The target is the DUF4398 domain-containing protein of Hymenobacter setariae.

Target sequence: MPKYLLLLALLALGACHSQDSSVPAIVRAAVAQAQRDSAKAARLDRTARYYRDLGQTYEDSATLYHLQSTHVKAQITAADSATLQRFFAGY

Starting binder: SPMVREYIKTMRVLRRELEALVEEAEEEGLSKEEKEEIKKSALSLLTEIAFVIQEAEKNGGFDNPEAREEKRILVKKAKIILKLINQ

The two are predicted to dock like this:
Amino acid sequence: MPKYLLLLALLALGACHSQDSSVPAIVRAAVAQAQRDSAKAARLDRTARYYRDLGQTYEDSATLYHLQSTHVKAQITAADSATLQRFFAGY
Amino acid sequence: SPMVREYIKTMRVLRRELEALVEEAEEEGLSKEEKEEIKKSALSLLTEIAFVIQEAEKNGGFDNPEAREEKRILVKKAKIILKLINQ
Repeated sequence: MPKYLLLLALLALGACHSQDSSVPAIVRAAVAQAQRDSAKAARLDRTARYYRDLGQTYEDSATLYHLQSTHVKAQITAADSATLQRFFAGY
Repeated sequence: SPMVREYIKTMRVLRRELEALVEEAEEEGLSKEEKEEIKKSALSLLTEIAFVIQEAEKNGGFDNPEAREEKRILVKKAKIILKLINQ
């Protein structure tokens, strides 16, 4: 079992026992950070699986390559908030 | 159509990523730096969604009702994250 998973379990047990406010703020902050890091890792993992699935599924190569190009283009040249608000408001 | 199936598959993946990002954005105790990182990720993801919708519209992908429903859900969640990152 990875040691940070064990650490997270121990910190969660501490938070469960601290139904009062005596649990040190450092422990609660560490648990919250670990939870946010886990969510970020899960999001990156889903993005990696998305890219792998597109690369592994070869059924219409023109469509697949276009969608992969769209993904890369969005990473390099993200639109600003105002432009996106206008786009989605039209729906 | 293999083309429409690929649009639906892609939109479903993007919806799941958007849902995860909304959950992250709704967490309490986010630092200023964490909020900026979420905003950057959201702008990139929303840009990809907009490109996919535009391409599907150009190619008749929304003649299919399943694809139209995925677009509707994506647009709804896109509006939610835009409100969250502009707070």

All structures and outcomes here are computed, and none comes from an experiment.

What happens to binding when the binder carries E to S at position 6 and L to F at position 46? Predicted binding stays about level. The substitutions shorten a side chain in the binder's first helix and add an aromatic ring to its second. The model cannot place the binder reliably before or after, so the starting design remains the parent, the design on which the next trial builds.

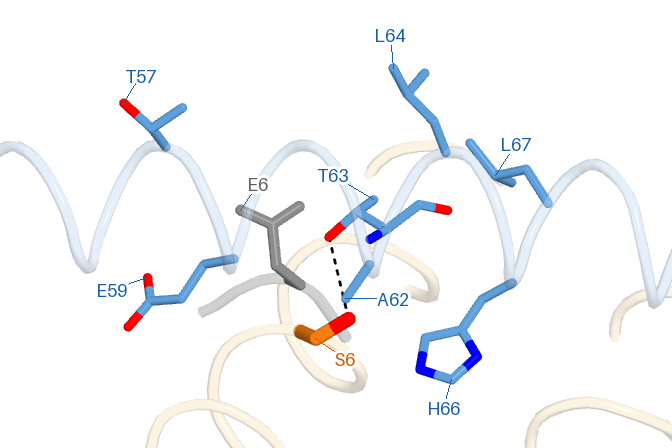
E to S at binder position 6, with the old side chain gray, the new one orange and target residues, including E59, T63 and H66, blue. Here and below, any dashes link polar atoms that lie close in one sampled model; the text follows the consensus of the predictions, so the two can differ.

Would the binder bind better or worse after E to Y at position 34 and L to Y at position 82? Worse, the prediction says. Tyrosines enter the second and third helices, but with the pose still uncertain, no contact explains the decline. Neither is kept.

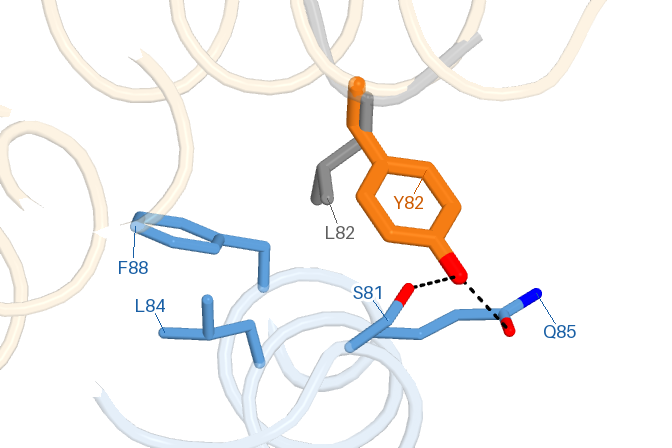
L to Y at binder position 82, with target S81, L84, Q85 and F88.

Does T to V at position 47, with A to L at position 78, strengthen or weaken the complex? It is predicted to do neither. The second helix loses a hydroxyl and the third gains hydrophobic bulk, yet no dependable pose emerges. The parent stands.

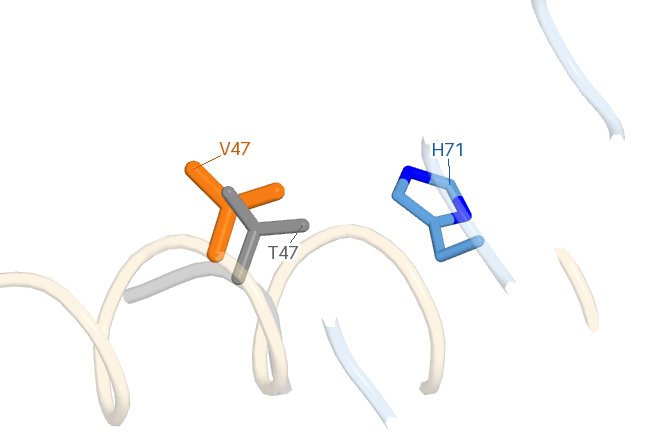
T to V at binder position 47, with target H71 and the old binder laid onto the new pose.

Is G to A at position 61 a gain or a loss for binding? Seemingly a wash, as modelled. Alanine restricts a backbone more than glycine does, but this loop substitution leaves the binder's placement unresolved and is dropped.

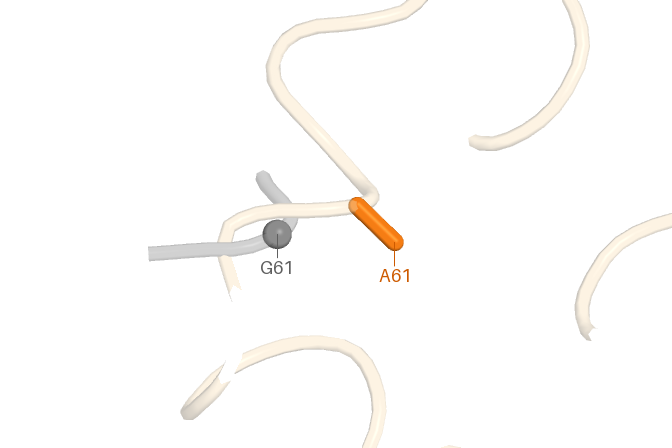
G to A at binder position 61, with no target residue close enough to draw.

How do L to F at position 43 and K to H at position 79 change binding? They erode predicted binding. Rings replace flexible side chains in the second and third helices. Without a trustworthy pose, the loss cannot be traced to a contact, and the parent is unchanged.

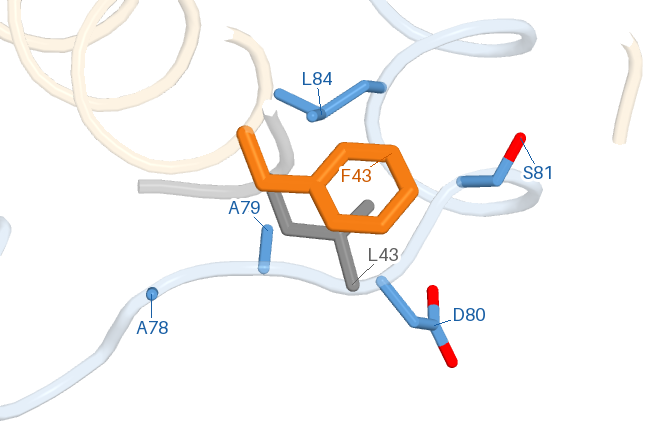
L to F at binder position 43, with target A78, A79, D80, S81 and L84.

Does G to A at position 61, now with D to E at position 63, disrupt association with the target? No, predicted association is about the same. The second loop substitution lengthens an acidic side chain without changing its charge. The pose stays uncertain, and neither is retained.

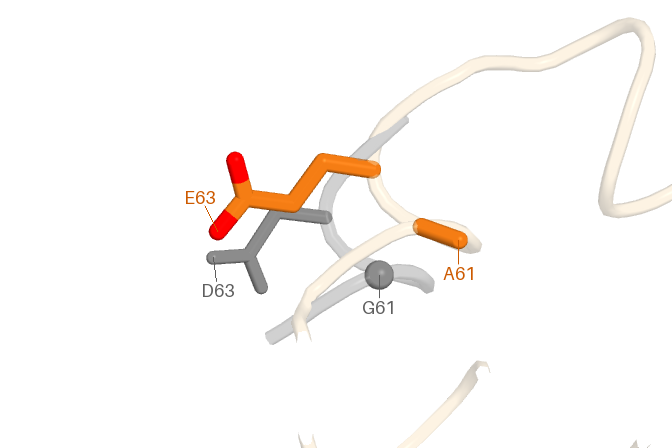
G to A at binder position 61 and D to E at position 63, with no target residue near enough to show.

What becomes of binding with E to D at position 34 and E to K at position 37? It probably stays level, by the model's estimate. Shortening one acid and reversing a nearby charge on the second helix yields no settled interface, so the parent stays.

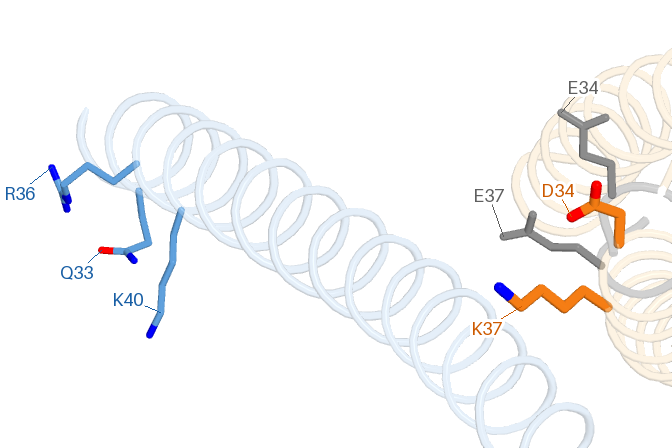
E to D at binder position 34 and E to K at position 37, with target Q33, R36 and K40.

Would the binder fare better or worse with E to K at position 37 and L to D at position 43? Apparently worse, in the prediction. The same lysine made little difference in the previous pairing, which casts suspicion on replacing a hydrophobic leucine with aspartate. There is no reliable pose to check this against, and both are discarded.

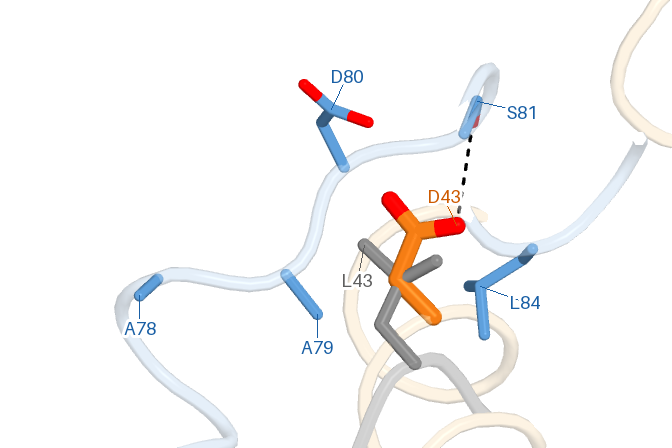
L to D at binder position 43, with target A78, A79, D80, S81 and L84.

Do E to Q at position 48 and A to M at position 50 strengthen or weaken the complex? They greatly strengthen the predicted complex, which now has a well-defined pose. On the binder's second helix, Q48 hydrogen bonds to the target's T70 and the backbone of its L67, and rests against its T70 and H71. The binder's M50 reaches the target's L84 and F87.

Both make chemical sense. Glutamine can donate a hydrogen bond to a backbone carbonyl, which charged glutamate cannot, and methionine can fill hydrophobic space beyond alanine's reach. The trial does not separate their contributions, and both enter the new parent.

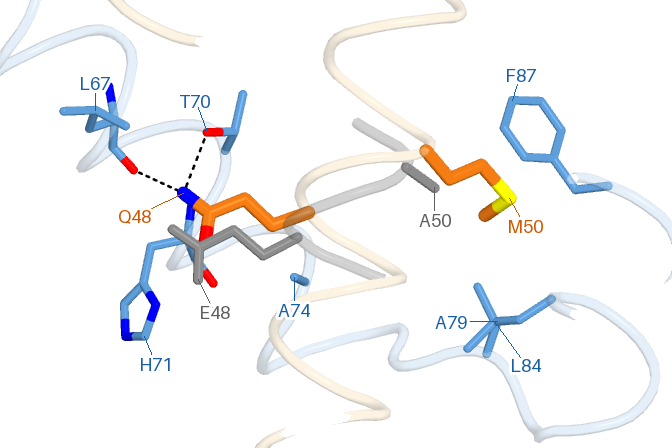
E to Q at binder position 48 and A to M at position 50, with target residues including L67, T70, H71, L84 and F87.

Is E to A at position 55 a gain or a loss? A large loss is predicted. The binder's E55, on the second helix, hydrogen bonds to the target's H66, whereas alanine makes no lasting contact. The first helix suffers too: the binder's Y7 and T10 lose their packing and hydrogen bonding, respectively, to the target's H66, and its E6 loses packing against the target's T63. E55 may therefore help hold both helices in place, and the parent keeps it.

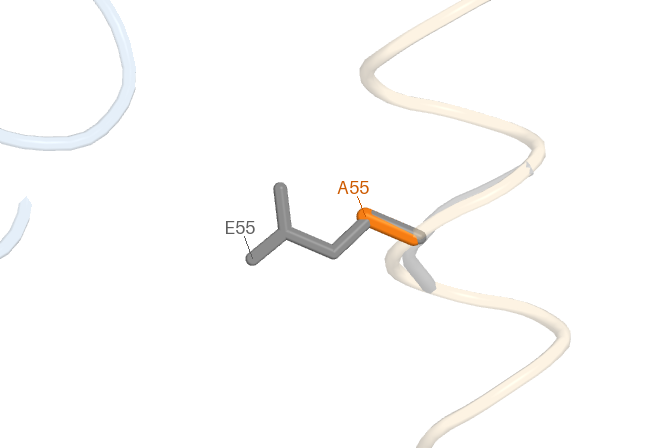
E to A at binder position 55, with the old binder laid onto the new pose and no target residue within drawing range.

How does E to Q at position 6 change binding? It boosts predicted binding, although the contacts do not explain why. The binder's E6 lies against the target's A62 and T63 and hydrogen bonds to the side chain and backbone of T63, while Q6 only grazes the target's A62, T63 and H66. Removing a negative charge near the target's acidic E59 might help. Serine also removed that charge without benefit, but alongside another substitution and in a binder with no settled pose. Q6 joins the parent.

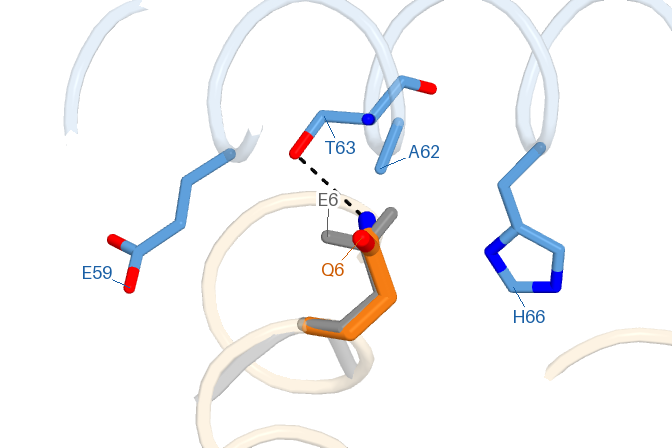
E to Q at binder position 6, with target E59, A62, T63 and H66.

Do Q to K at position 48 and V to M at position 75 disrupt association? Yes, predicted association is badly disrupted, and the pose becomes uncertain. In the parent, Q48 hydrogen bonds to the target's L67 backbone and T70, while V75 on the third helix nestles against the target's F88 and Y91. A charged lysine may be a poor stand-in for the amide, or methionine may crowd the rings. Either could be responsible, and neither is kept.

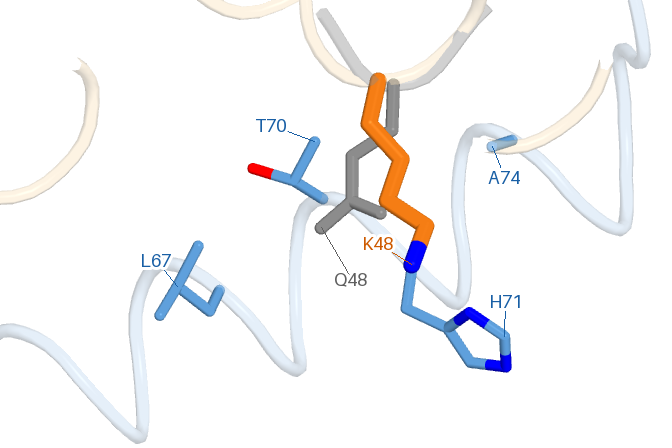
Q to K at binder position 48, with target L67, T70, H71 and A74.

What happens to binding with E to S at position 55 and E to A at position 57? Predicted binding deteriorates sharply. These second-helix glutamates hydrogen bond to the target's H66 and Y91, respectively, and neither replacement holds a steady contact. The binder's F51 also leaves the target's T77, and new contact between the binder's K79 and the target's F88 does not compensate. Serine, like alanine, is probably too short at position 55. Since losing E55 alone is already costly, the importance of E57 remains open. The parent is retained.

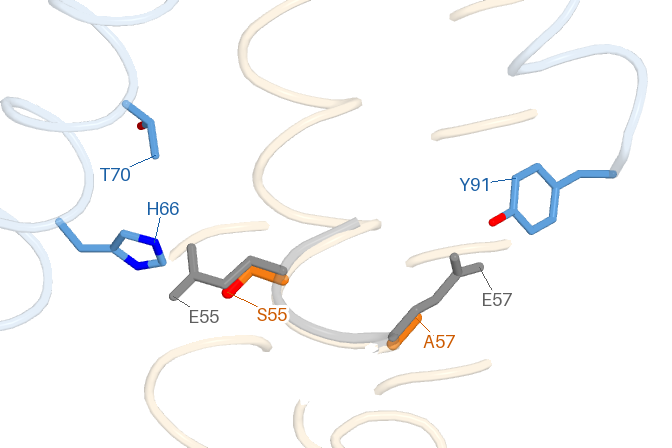
E to S at binder position 55 and E to A at position 57, with target H66, T70 and Y91.

Would binding be better or worse after L to W at position 43 and F to D at position 51? Much worse, the model predicts, and it can no longer place the binder reliably. In the parent's second helix, L43 touches the target's S81, and F51 covers the target's K73, A74 and T77. Tryptophan may be too bulky, while aspartate replaces a broad nonpolar face with a small charged group. Both are rejected.

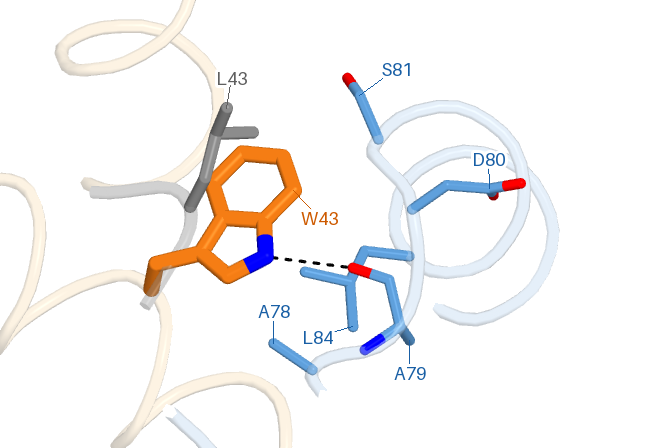
L to W at binder position 43, with target A78, A79, D80, S81 and L84.

Do S to V at position 44 and Q to E at position 54 strengthen or weaken the complex? They strengthen it in the model. The binder's S44 only brushes the target's A74, whereas V44 sits against both A74 and Q75. Binder position 54, also on the second helix, leans on the target's F87 before and after. Elsewhere, the binder's K79 gains contact with the target's F88, and its F51 loses the target's T77. Valine's fuller nonpolar fit is a plausible reason for the gain, though it is not tested alone. Both pass into the parent.

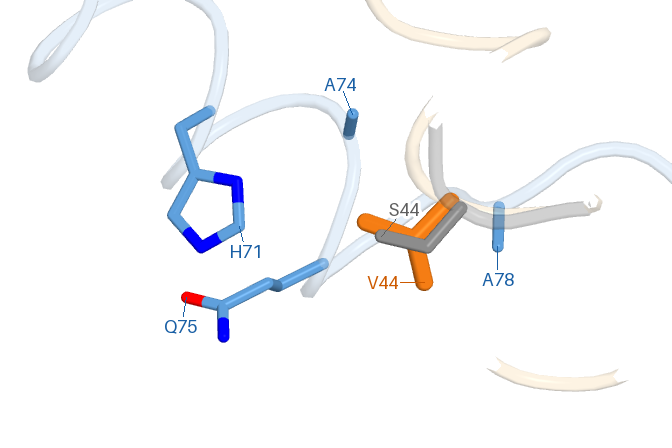
S to V at binder position 44, with target H71, A74, Q75 and A78.

Are R to K at position 5 and V to E at position 13 a gain or a loss? A heavy loss, as computed. On the binder's first helix, R5 forms a salt bridge with the target's E59 and V13 meets the target's L67, but neither replacement keeps a stable contact. The helix seems to shift: the binder's K9 loses its salt bridges to the target's E59 and D60, its Y7 moves from the target's H66 to T63 and L67, and its M3 meets the target's T63. Glutamate is probably a poor neighbor for leucine, and lysine may not match arginine's reach. The parent stays.

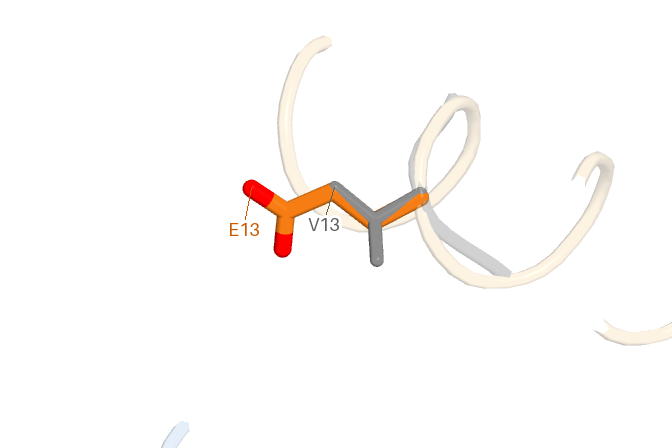
V to E at binder position 13, with the old binder laid onto the new pose and no target residue close enough to appear.

How do L to M at position 46 and F to Q at position 51 affect binding? They erode it, according to the prediction. The binder's L46 touches the target's L84 and F88, but M46 keeps only L84. The binder's Q51 retains phenylalanine's contact with the target's K73 and A74 and adds a hydrogen bond to its T77, while the binder's E57 loses packing against the target's Y91. The new hydrogen bond apparently cannot make up for the lost nonpolar contact, and neither substitution is kept.

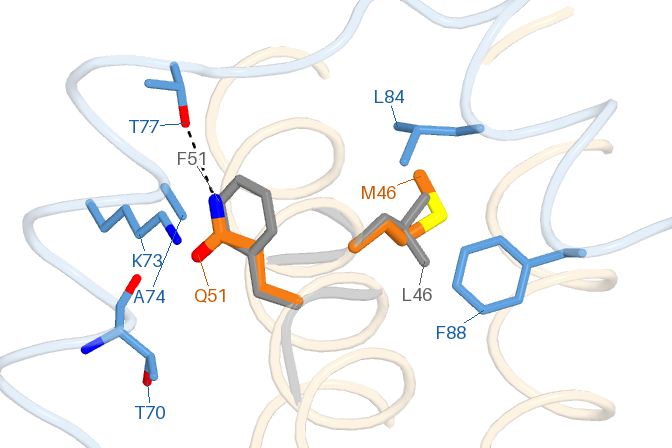
F to Q at binder position 51 and L to M at position 46, with target T70, K73, A74, T77, L84 and F88.

Do E to N at position 57 and A to K at position 78 disrupt association? Yes, severely in the model, which no longer finds a dependable pose. The parent's E57 hydrogen bonds to and lies against the target's Y91, and its A78, on the third helix, sits against the target's F88. Asparagine may fall short of the tyrosine, and a long charged lysine may not fit where alanine does. Both are dropped.

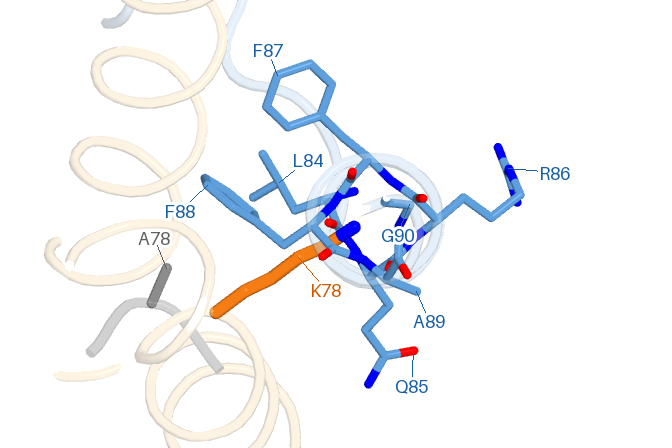
A to K at binder position 78, with the variant laid onto the earlier design's pose and target residues including L84, F87 and F88.

What happens to binding with K to F at position 9 and Q to I at position 48? Predicted binding deteriorates. The binder's F9 touches the target's D60, T63 and L64, but gives up lysine's salt bridges to E59 and D60. Its I48 touches the target's T70, H71 and A74, but cannot make glutamine's hydrogen bonds to the L67 backbone and T70. The binder's Y7 and T10 also lose the target's H66. There are gains, with the binder's R5 reaching the target's Q56 and D60 and its F51 reaching T70, yet the polar contacts lost seem to matter more. The parent is kept.

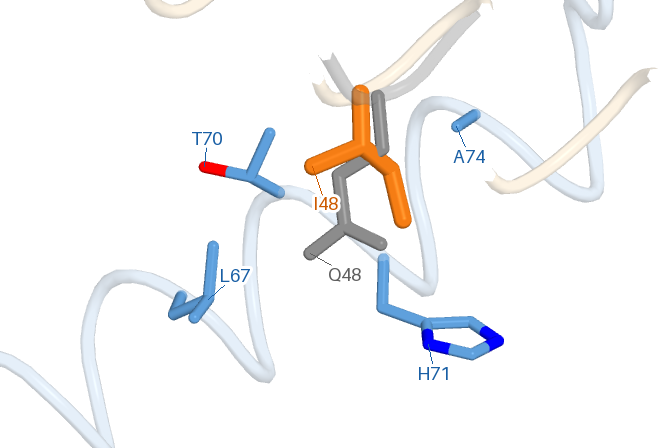
Q to I at binder position 48, with target L67, T70, H71 and A74.

Which design comes out best overall? It is the parent carrying E to Q at position 6, S to V at position 44, E to Q at position 48, A to M at position 50 and Q to E at position 54. It has a well-defined modelled interface and is predicted to bind far better than the starting design.

Final binder: SPMVRQYIKTMRVLRRELEALVEEAEEEGLSKEEKEEIKKSALVLLTQIMFVIEEAEKNGGFDNPEAREEKRILVKKAKIILKLINQ

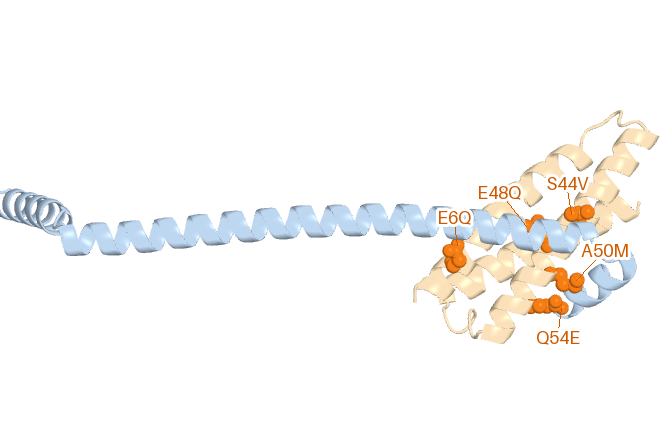
The whole final complex, with the target pale blue, the binder pale orange and side chains that differ from the start as orange spheres.

What, then, does this target want from a binder? The predictions favor polar partners along its stretch from E59 to H71. Binder R5 and K9 supply positive charge for the target's E59 and D60, with neutral glutamine preferred to glutamate at binder position 6. Binder E55 and T10 hydrogen bond to the target's H66, and the amide of binder Q48 serves the target's T70 and L67 backbone.

Elsewhere they favor closely fitted nonpolar side chains. Binder V13 and L14 meet the target's L67, and binder V44 and F51 flank its A74. Binder L46, I49, M50, I53, V75, A78 and L82 cover the patch formed by the target's L84, F87 and F88, with binder E57 hydrogen bonding to the target's Y91 at the edge.

The clearest thing to avoid is shortening binder E55. Paired substitutions also argue, less directly, against charge at binder positions 13, 48, 51 and 78, against aromatic or acidic replacements for binder L43, and against trading the polar contacts of binder K9 and Q48 for hydrophobic bulk.